Mutating a minibinder against a DUF2190 family protein

The target is a DUF2190 family protein with this sequence: MSQMSPAYTLTQRASGPVAAERFVTPSGEVCGEGAHPLGVAASAAAPGALFPVTVHGTAVVVSGAAVDANVAVSSDGEGRAVTATDGAVAGLSRQAATEAGQRIEVLLILGASAPEPDPEPEPDPEPDPDPDPDPDPDPDPDPEP

The starting binder, our first template, is: SSEEEELRQEILYNAAFYMLYIYLETLAEGGSEEEAEKAAKEAALEAGFTEEQIEEAMELAENDPQIQQIKKEQEKYFFSS

Co-folded model of the target and the binder:
Amino acid sequence: MSQMSPAYTLTQRASGPVAAERFVTPSGEVCGEGAHPLGVAASAAAPGALFPVTVHGTAVVVSGAAVDANVAVSSDGEGRAVTATDGAVAGLSRQAATEAGQRIEVLLILGASAPEPDPEPEPDPEPDPDPDPDPDPDPDPDPEP
Amino acid sequence: SSEEEELRQEILYNAAFYMLYIYLETLAEGGSEEEAEKAAKEAALEAGFTEEQIEEAMELAENDPQIQQIKKEQEKYFFSS
Repeated sequence: MSQMSPAYTLTQRASGPVAAERFVTPSGEVCGEGAHPLGVAASAAAPGALFPVTVHGTAVVVSGAAVDANVAVSSDGEGRAVTATDGAVAGLSRQAATEAGQRIEVLLILGASAPEPDPEPEPDPEPDPDPDPDPDPDPDPDPEP
Repeated sequence: SSEEEELRQEILYNAAFYMLYIYLETLAEGGSEEEAEKAAKEAALEAGFTEEQIEEAMELAENDPQIQQIKKEQEKYFFSS
């Protein structure tokens, strides 16, 4: 079975014209360059029309440029998938595109915005908590009577 | 109508997923959970959701097992190396 939930689709109302298979905002608009999308329009919509938006799982997105497979992608100015650099990451490409205008599957991975950081240096070992002091030995034995 | 109620619920789901996305993005950038929650709420306000919708969406997400499962799946991409 799939390693993740099936694609999850919500209904959204278009606030402006929406082309199919573009990243969209929570306001029902095609997503702008580097902006954080809500998901991908599964169909086109005229302003005021309802349309399905895929918000989890895989979705088909139109490429905005050449894109390698298995790289982070973000939205360009027309809601198309481009290799992410400094924009909000919308997902991971599952197919390569050789040029703009190709339909590629994108795994919607929310919050994968940073380049993979270098492994952080090991933190300096934190000092161990001070050990409890050893119990003191008993004071001198009973004084002589 | 029931259609209007369903659309009202869809608005709450839209807010919940958008906030989840900003929350996870903020964590991935090194923010704390508190910073991530604040960023998510602020982003939802800027996107046009009302404070009431945000509160209802947060409660909806907490009580929706499918959303909770999706959150756990998404977290695996950032917290399992």

All the complexes here are computer models, so both the structures and the binding outcomes are predictions, not measurements.

The first mutant changes E to K at position 73 of the binder, and the predicted outcome for engagement of the target is a large loss. In the template, this helix 4 glutamate lies against target M4 and S5 and hydrogen bonds to the S5 backbone and the side chains of S5 and H56. The mutant has no reliable placement on the target. A carboxylate accepts hydrogen bonds whereas lysine donates them, so the mutation probably dismantles this network. We keep E73.

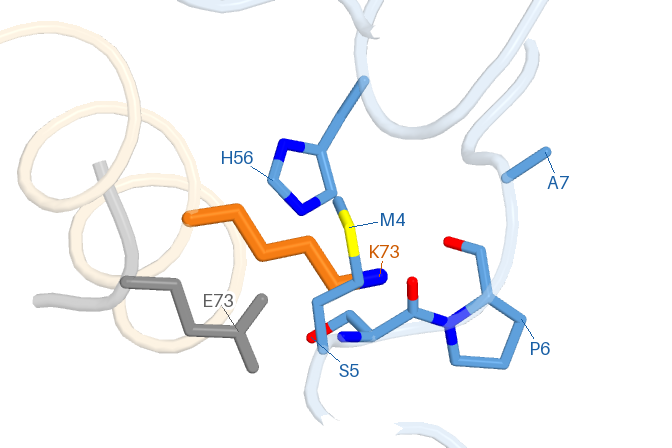
E to K at position 73, laid onto the template's pose, with the old side chain gray, the new one orange and target residues including M4, S5 and H56 blue. Each close-up shows one of several predicted models, with close polar atoms joined by dashes; the text goes by what most predictions agree on, which may be fewer bonds.

The F to M substitution at position 17 sharply reduces predicted affinity for the target. From helix 1, the binder's F17 meets a hydrophobic patch made of target Y8, L10 and V55. With methionine, the modeled complex becomes uncertain. Methionine is also hydrophobic, but it is slimmer and more flexible, which suggests that this patch needs the broad, rigid face of a ring. F17 stays.

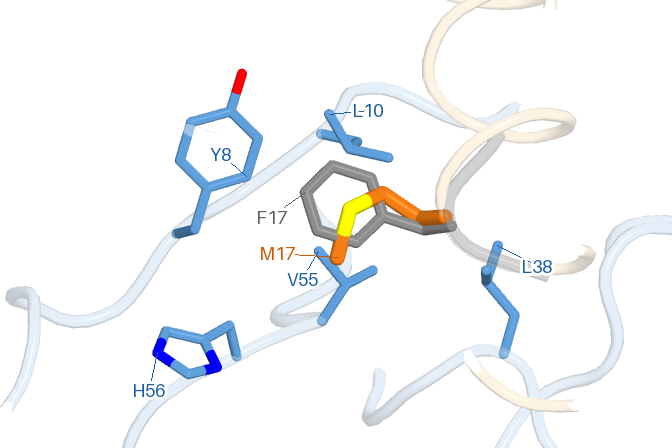
F to M at position 17, overlaid on the template's pose near target Y8, L10 and V55.

If you change Q to H at position 66, predicted binding goes down steeply. The glutamine, in helix 4, rests against target Y8, and the mutant yields no trustworthy arrangement of the two chains. A stiff imidazole may fit poorly where a flexible amide sits, but the original contact hardly explains so large a loss. The template is unchanged.

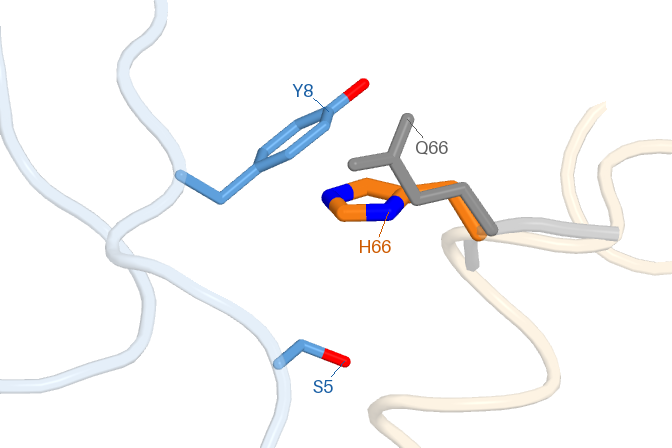
Q to H at position 66, placed on the template's pose beside target S5 and Y8.

With N to Y at position 14, the computed affinity of the binder falls a long way. This helix 1 asparagine hydrogen bonds to the backbone of target T11, in a strand, and touches target L38. The mutant cannot be positioned with confidence. Asparagine's short amide suits an exposed strand backbone, and tyrosine likely both forfeits the bond and crowds the site. We retain N14.

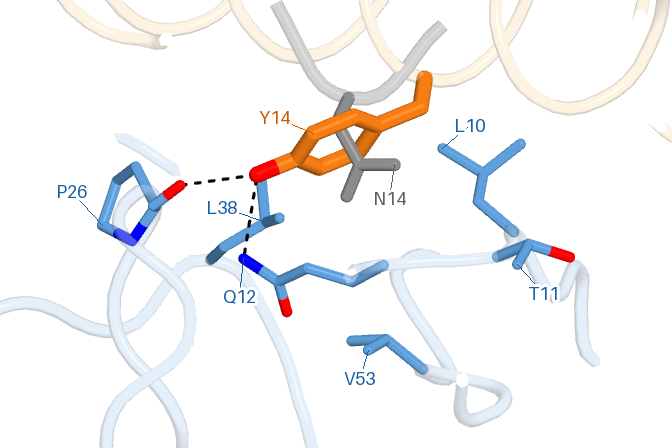
N to Y at position 14, with target L10, T11, Q12 and L38.

Predicted binding, given L to E at position 7, stays about level. The helix 1 leucine contacts target L50, while the glutamate forms a salt bridge with target R13. Elsewhere, the backbone of binder A47 loses its hydrogen bond to target S27. The gains and losses seem to cancel, so always weigh a new salt bridge against what it replaces. The template keeps L7.

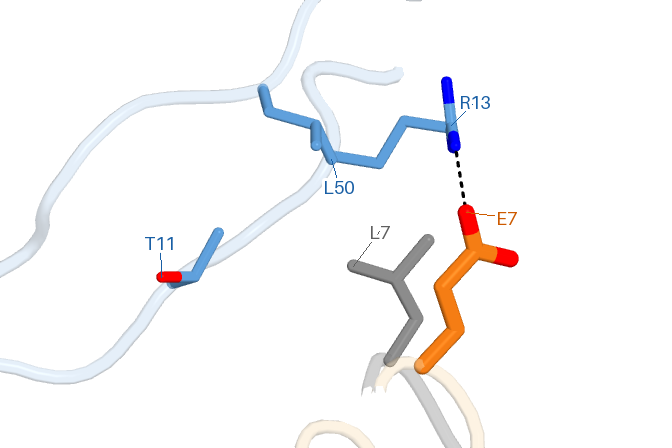
L to E at position 7, with target T11, R13 and L50.

The predicted outcome of Y to W at position 18 is an improvement in engagement of the target. Both rings reach from helix 1 to the same target residues, P26, H36 and L38, so no new partner accounts for the gain. Plausibly the larger indole covers the proline, histidine and leucine more completely. This mutant becomes the template, and W18 is carried forward.

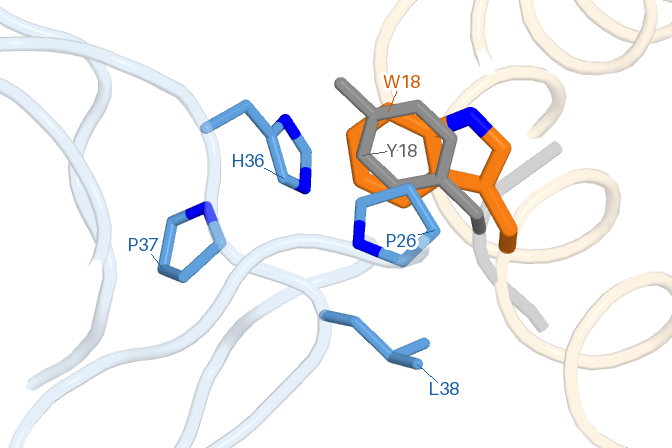
Y to W at position 18, with target P26, H36, P37 and L38.

The I to K substitution at position 70 greatly reduces modeled affinity. The binder's I70, in helix 4, nestles against the rings of target Y8 and H56. With lysine, no dependable complex emerges. The likely trouble is that a branched hydrocarbon gives way to a charged group, which is costly to take out of water. I70 remains.

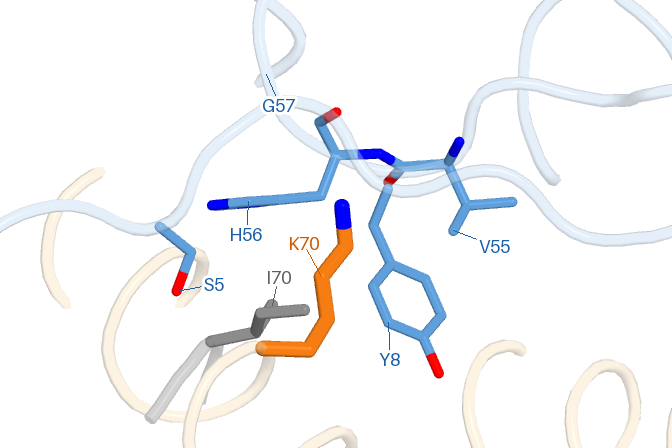
I to K at position 70, superimposed on the template's pose near target Y8 and H56.

If you change Y to W at position 13, binding is predicted to go down sharply. The helix 1 tyrosine leans on target L10, and the model is unsure where the tryptophan mutant sits. Notice that this is the same exchange that helps at position 18. Here the indole may lack room, so judge added bulk site by site. We keep Y13.

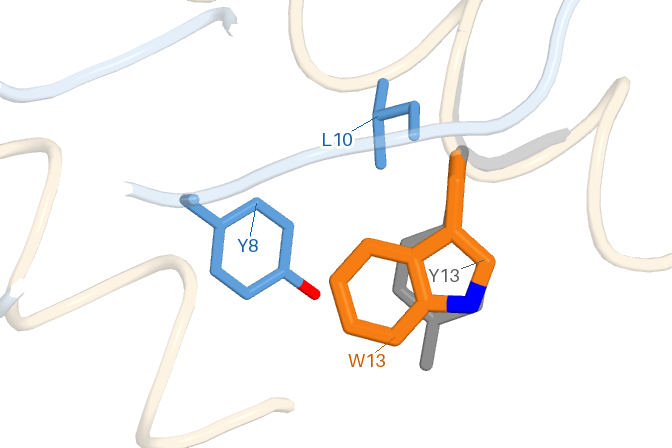
Y to W at position 13, laid onto the template's pose beside target Y8 and L10.

With F to I at position 78, the predicted affinity of the binder rises. In the current template, this helix 4 phenylalanine contacts target loop residues G111 and A112. Isoleucine keeps both and also reaches target I109, while binder E29 gains a contact with target S113. A compact, branched side chain may let this loop settle more snugly against the binder. The template now carries W18 and I78.

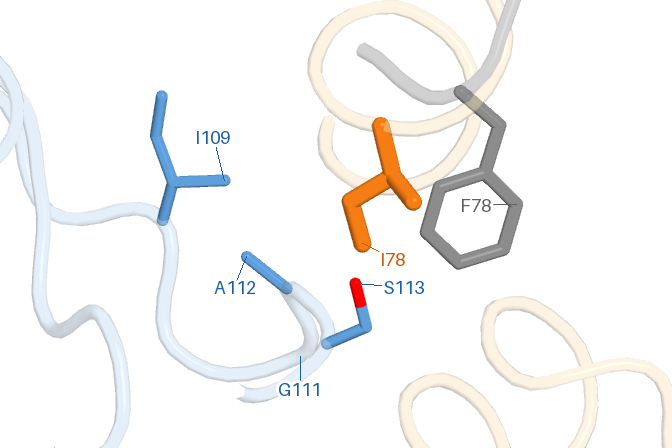
F to I at position 78, with target I109, G111, A112 and S113.

Modeled binding, given A to T at position 28, stays roughly level. The helix 1 alanine only grazes target G111 and S113. Threonine adds a hydrogen bond to the G111 backbone, but binder Y21 loses its contact with that same glycine. This looks like an even trade, and A28 stays in the template.

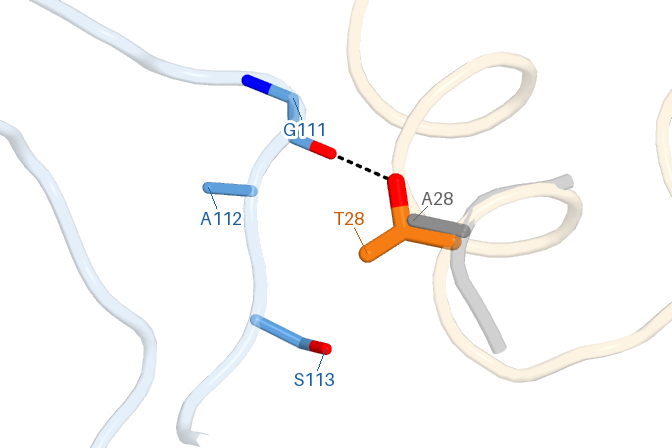
A to T at position 28, with target G111, A112 and S113.

For Y to D at position 21, the computed outcome is a loss in engagement of the target. The helix 1 tyrosine hydrogen bonds to the backbone of target V55 and lies against target L110 and G111. Aspartate instead bonds to target H36 and the G111 backbone, touching H36 and L110. The surroundings adjust: binder L20 and L24 pick up target L110, but L24 leaves target G111, binder E25 loses its backbone-to-backbone bond with G111, and binder E73 loses a bond to target S5. The new contacts apparently repay only part of what goes with the tyrosine, so we keep Y21.

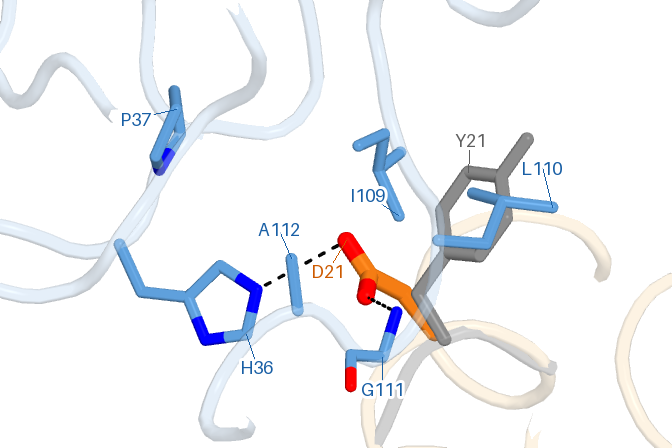
Y to D at position 21, with the template laid onto the mutant's pose near target H36, L110 and G111.

The Y to L substitution at position 21 strongly reduces predicted affinity. Leucine holds on to target L110 but gives up target G111 and the bond to target V55. Binder L24 also loses its G111 contact, binder E25 its backbone bond to G111, and binder E29 its contact with target S113. Leucine fares worse than aspartate, which suggests that hydrogen bonding from this side chain matters more than hydrophobicity alone. Y21 stays.

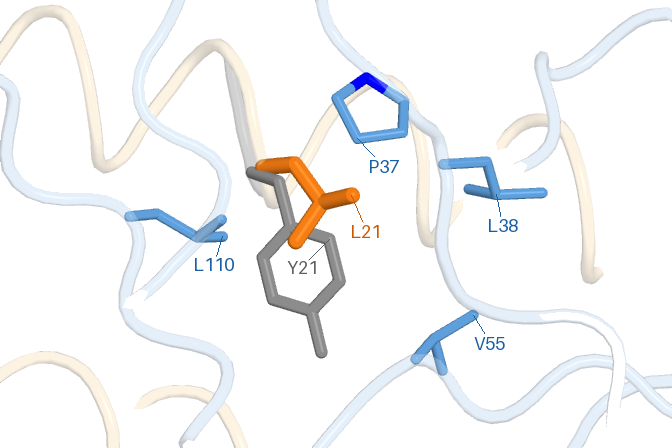
Y to L at position 21, with target P37, L38, V55 and L110.

If you change A to G at position 28, predicted binding more or less stays put. Alanine brushes target G111 and S113, glycine brushes only S113, and binder E29 loses its contact with that serine. Taken with the threonine result, this implies that position 28 contributes little to the interface. We leave the alanine in place.

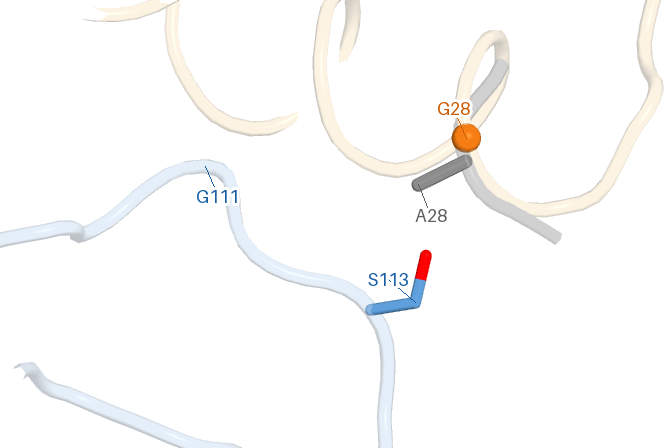
A to G at position 28, with target G111 and S113.

With E to S at position 73, the expected affinity falls steeply. The glutamate hydrogen bonds to target S5 and H56, whereas serine makes no lasting contact with the target. Binder Y21 gains target H36 and L38, and binder Q74 gains packing against target L110, but binder Y21 and L24 both lose target G111, and binder E25 loses its bond to H36. Serine brings neither bulk nor an opposite charge, so simply removing the long carboxylate appears sufficient to do the damage. E73 is retained.

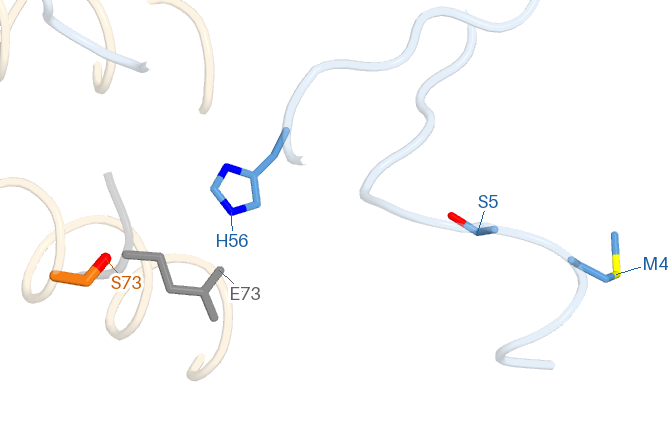
E to S at position 73, with target M4, S5 and H56.

Predicted binding, given I to Y at position 22, drops a long way. The helix 1 isoleucine sits against target H36, and the mutant has no well-defined complex. Binder W18 and E25 also contact that histidine, so there may be no space for a long, rigid ring among them. The template keeps I22.

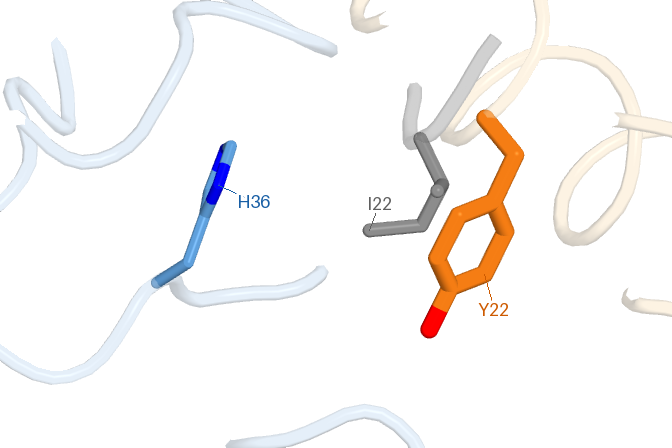
I to Y at position 22, with target H36.

The modeled outcome of A to R at position 47 is a large loss in engagement. This helix 2 alanine touches target P26, while its backbone hydrogen bonds to target S27. With arginine, the binder's placement is unreliable. A backbone bond requires the chains to come close, which a methyl group allows and a long, charged side chain probably prevents. A47 stays.

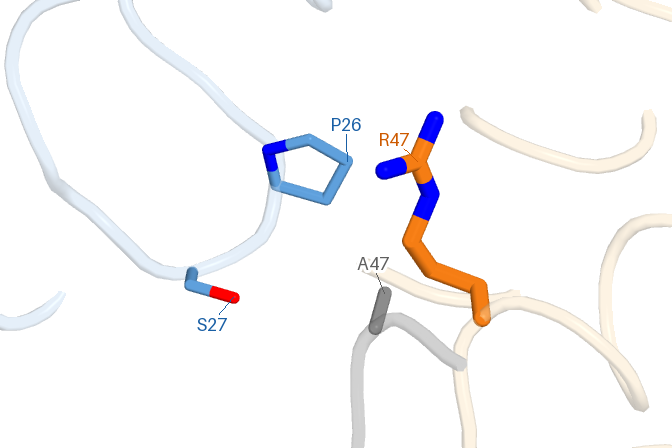
A to R at position 47, with target P26 and S27.

The I to K substitution at position 70, now made on the template containing I78, severely reduces predicted affinity. As before, the isoleucine lies against target Y8 and H56, and the lysine mutant finds no convincing fit. The same result in both backgrounds supports the idea that this spot prefers a nonpolar side chain. We keep I70.

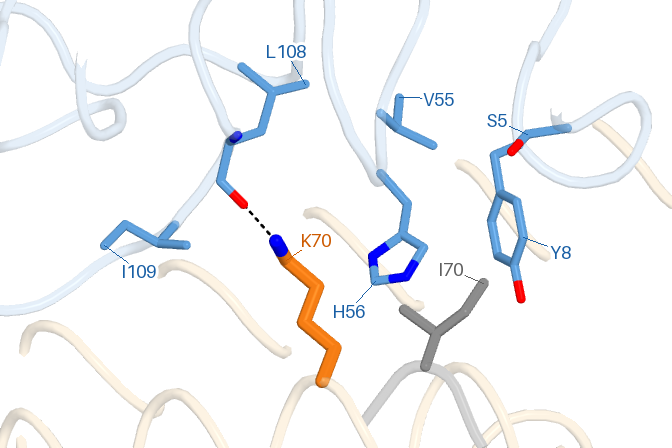
I to K at position 70, with target Y8, V55, H56 and L108.

If you change E to R at position 73, computed binding goes down sharply. The glutamate's bonds to target S5 and H56 give way to a complex too uncertain to interpret. Arginine has ample reach but, like lysine, is a positive hydrogen bond donor. Together with serine, these mutants suggest that the site needs an acceptor on a long enough side chain. E73 remains.

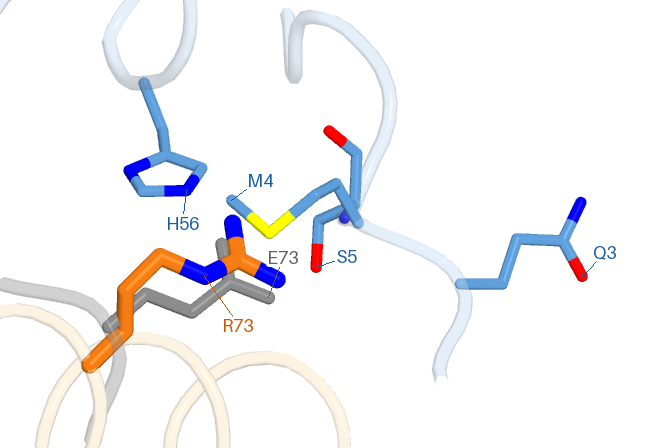
E to R at position 73, overlaid on the template's pose near target M4, S5 and H56.

With Y to W at position 21, predicted affinity stays about where it is. Tryptophan keeps the contacts with target L110 and G111, adds packing against target L38 and V55, and hydrogen bonds to the L38 backbone in place of the V55 backbone. Like tyrosine, and unlike aspartate or leucine, it combines a large ring with a hydrogen bond donor, which may be why it can stand in. With no clear gain, the template keeps Y21.

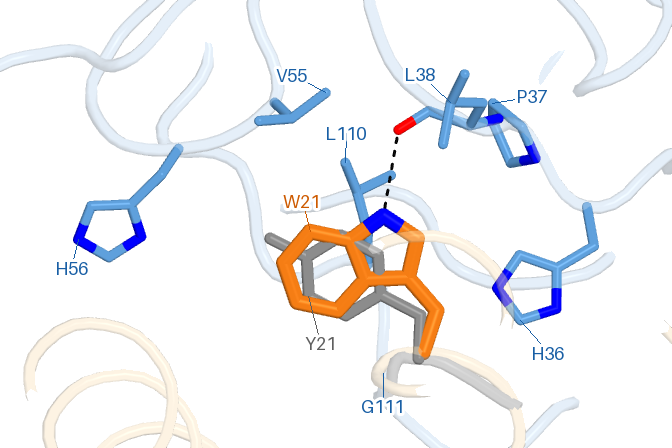
Y to W at position 21, with target L38, V55, L110 and G111.

The best design overall carries Y to W at position 18 and F to I at position 78. It is predicted to bind far better than the starting binder, and its interface is modeled with confidence.

Its sequence is: SSEEEELRQEILYNAAFWMLYIYLETLAEGGSEEEAEKAAKEAALEAGFTEEQIEEAMELAENDPQIQQIKKEQEKYIFSS

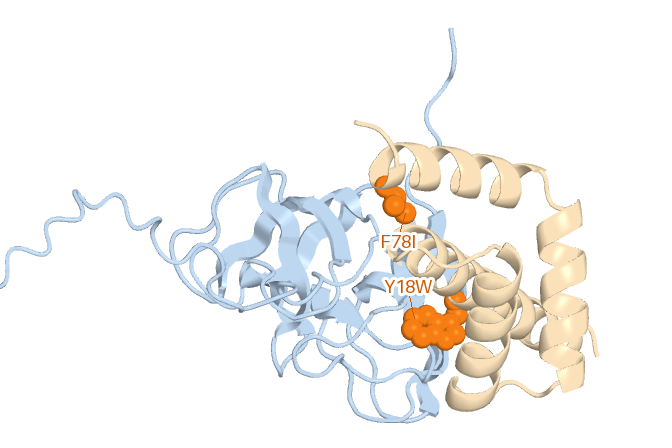
The whole final complex, with the target pale blue, the binder pale orange and the changed binder side chains, W18 and I78, as orange spheres.

What does this target want from a binder? The predictions favor an interface carried mainly by helices 1 and 4. On helix 1, they favor aromatic rings matched to their sites: Y13 on target L10, F17 on target Y8, L10 and V55, and W18 on target P26, H36 and L38. Position 21 does best with a ring that can also hydrogen bond to the target backbone, either Y or W. The short amide of binder N14 suits the backbone of target T11, and binder I22 suits target H36.

On helix 4, the predictions favor Q66 beside target Y8, nonpolar I70 against target Y8 and H56, the E73 carboxylate bonded to target S5 and H56, and compact I78 against the target loop around G111. On helix 2, they favor small A47 next to target P26 and S27. Binder positions 7 and 28 tolerate the mutations tried, without benefit. To preserve predicted binding, avoid positive charge at 47, 70 and 73, larger rings at 13, new rings at 14, 22 and 66, removal of the ring at 17 or 21, and shortening of the side chain at 73.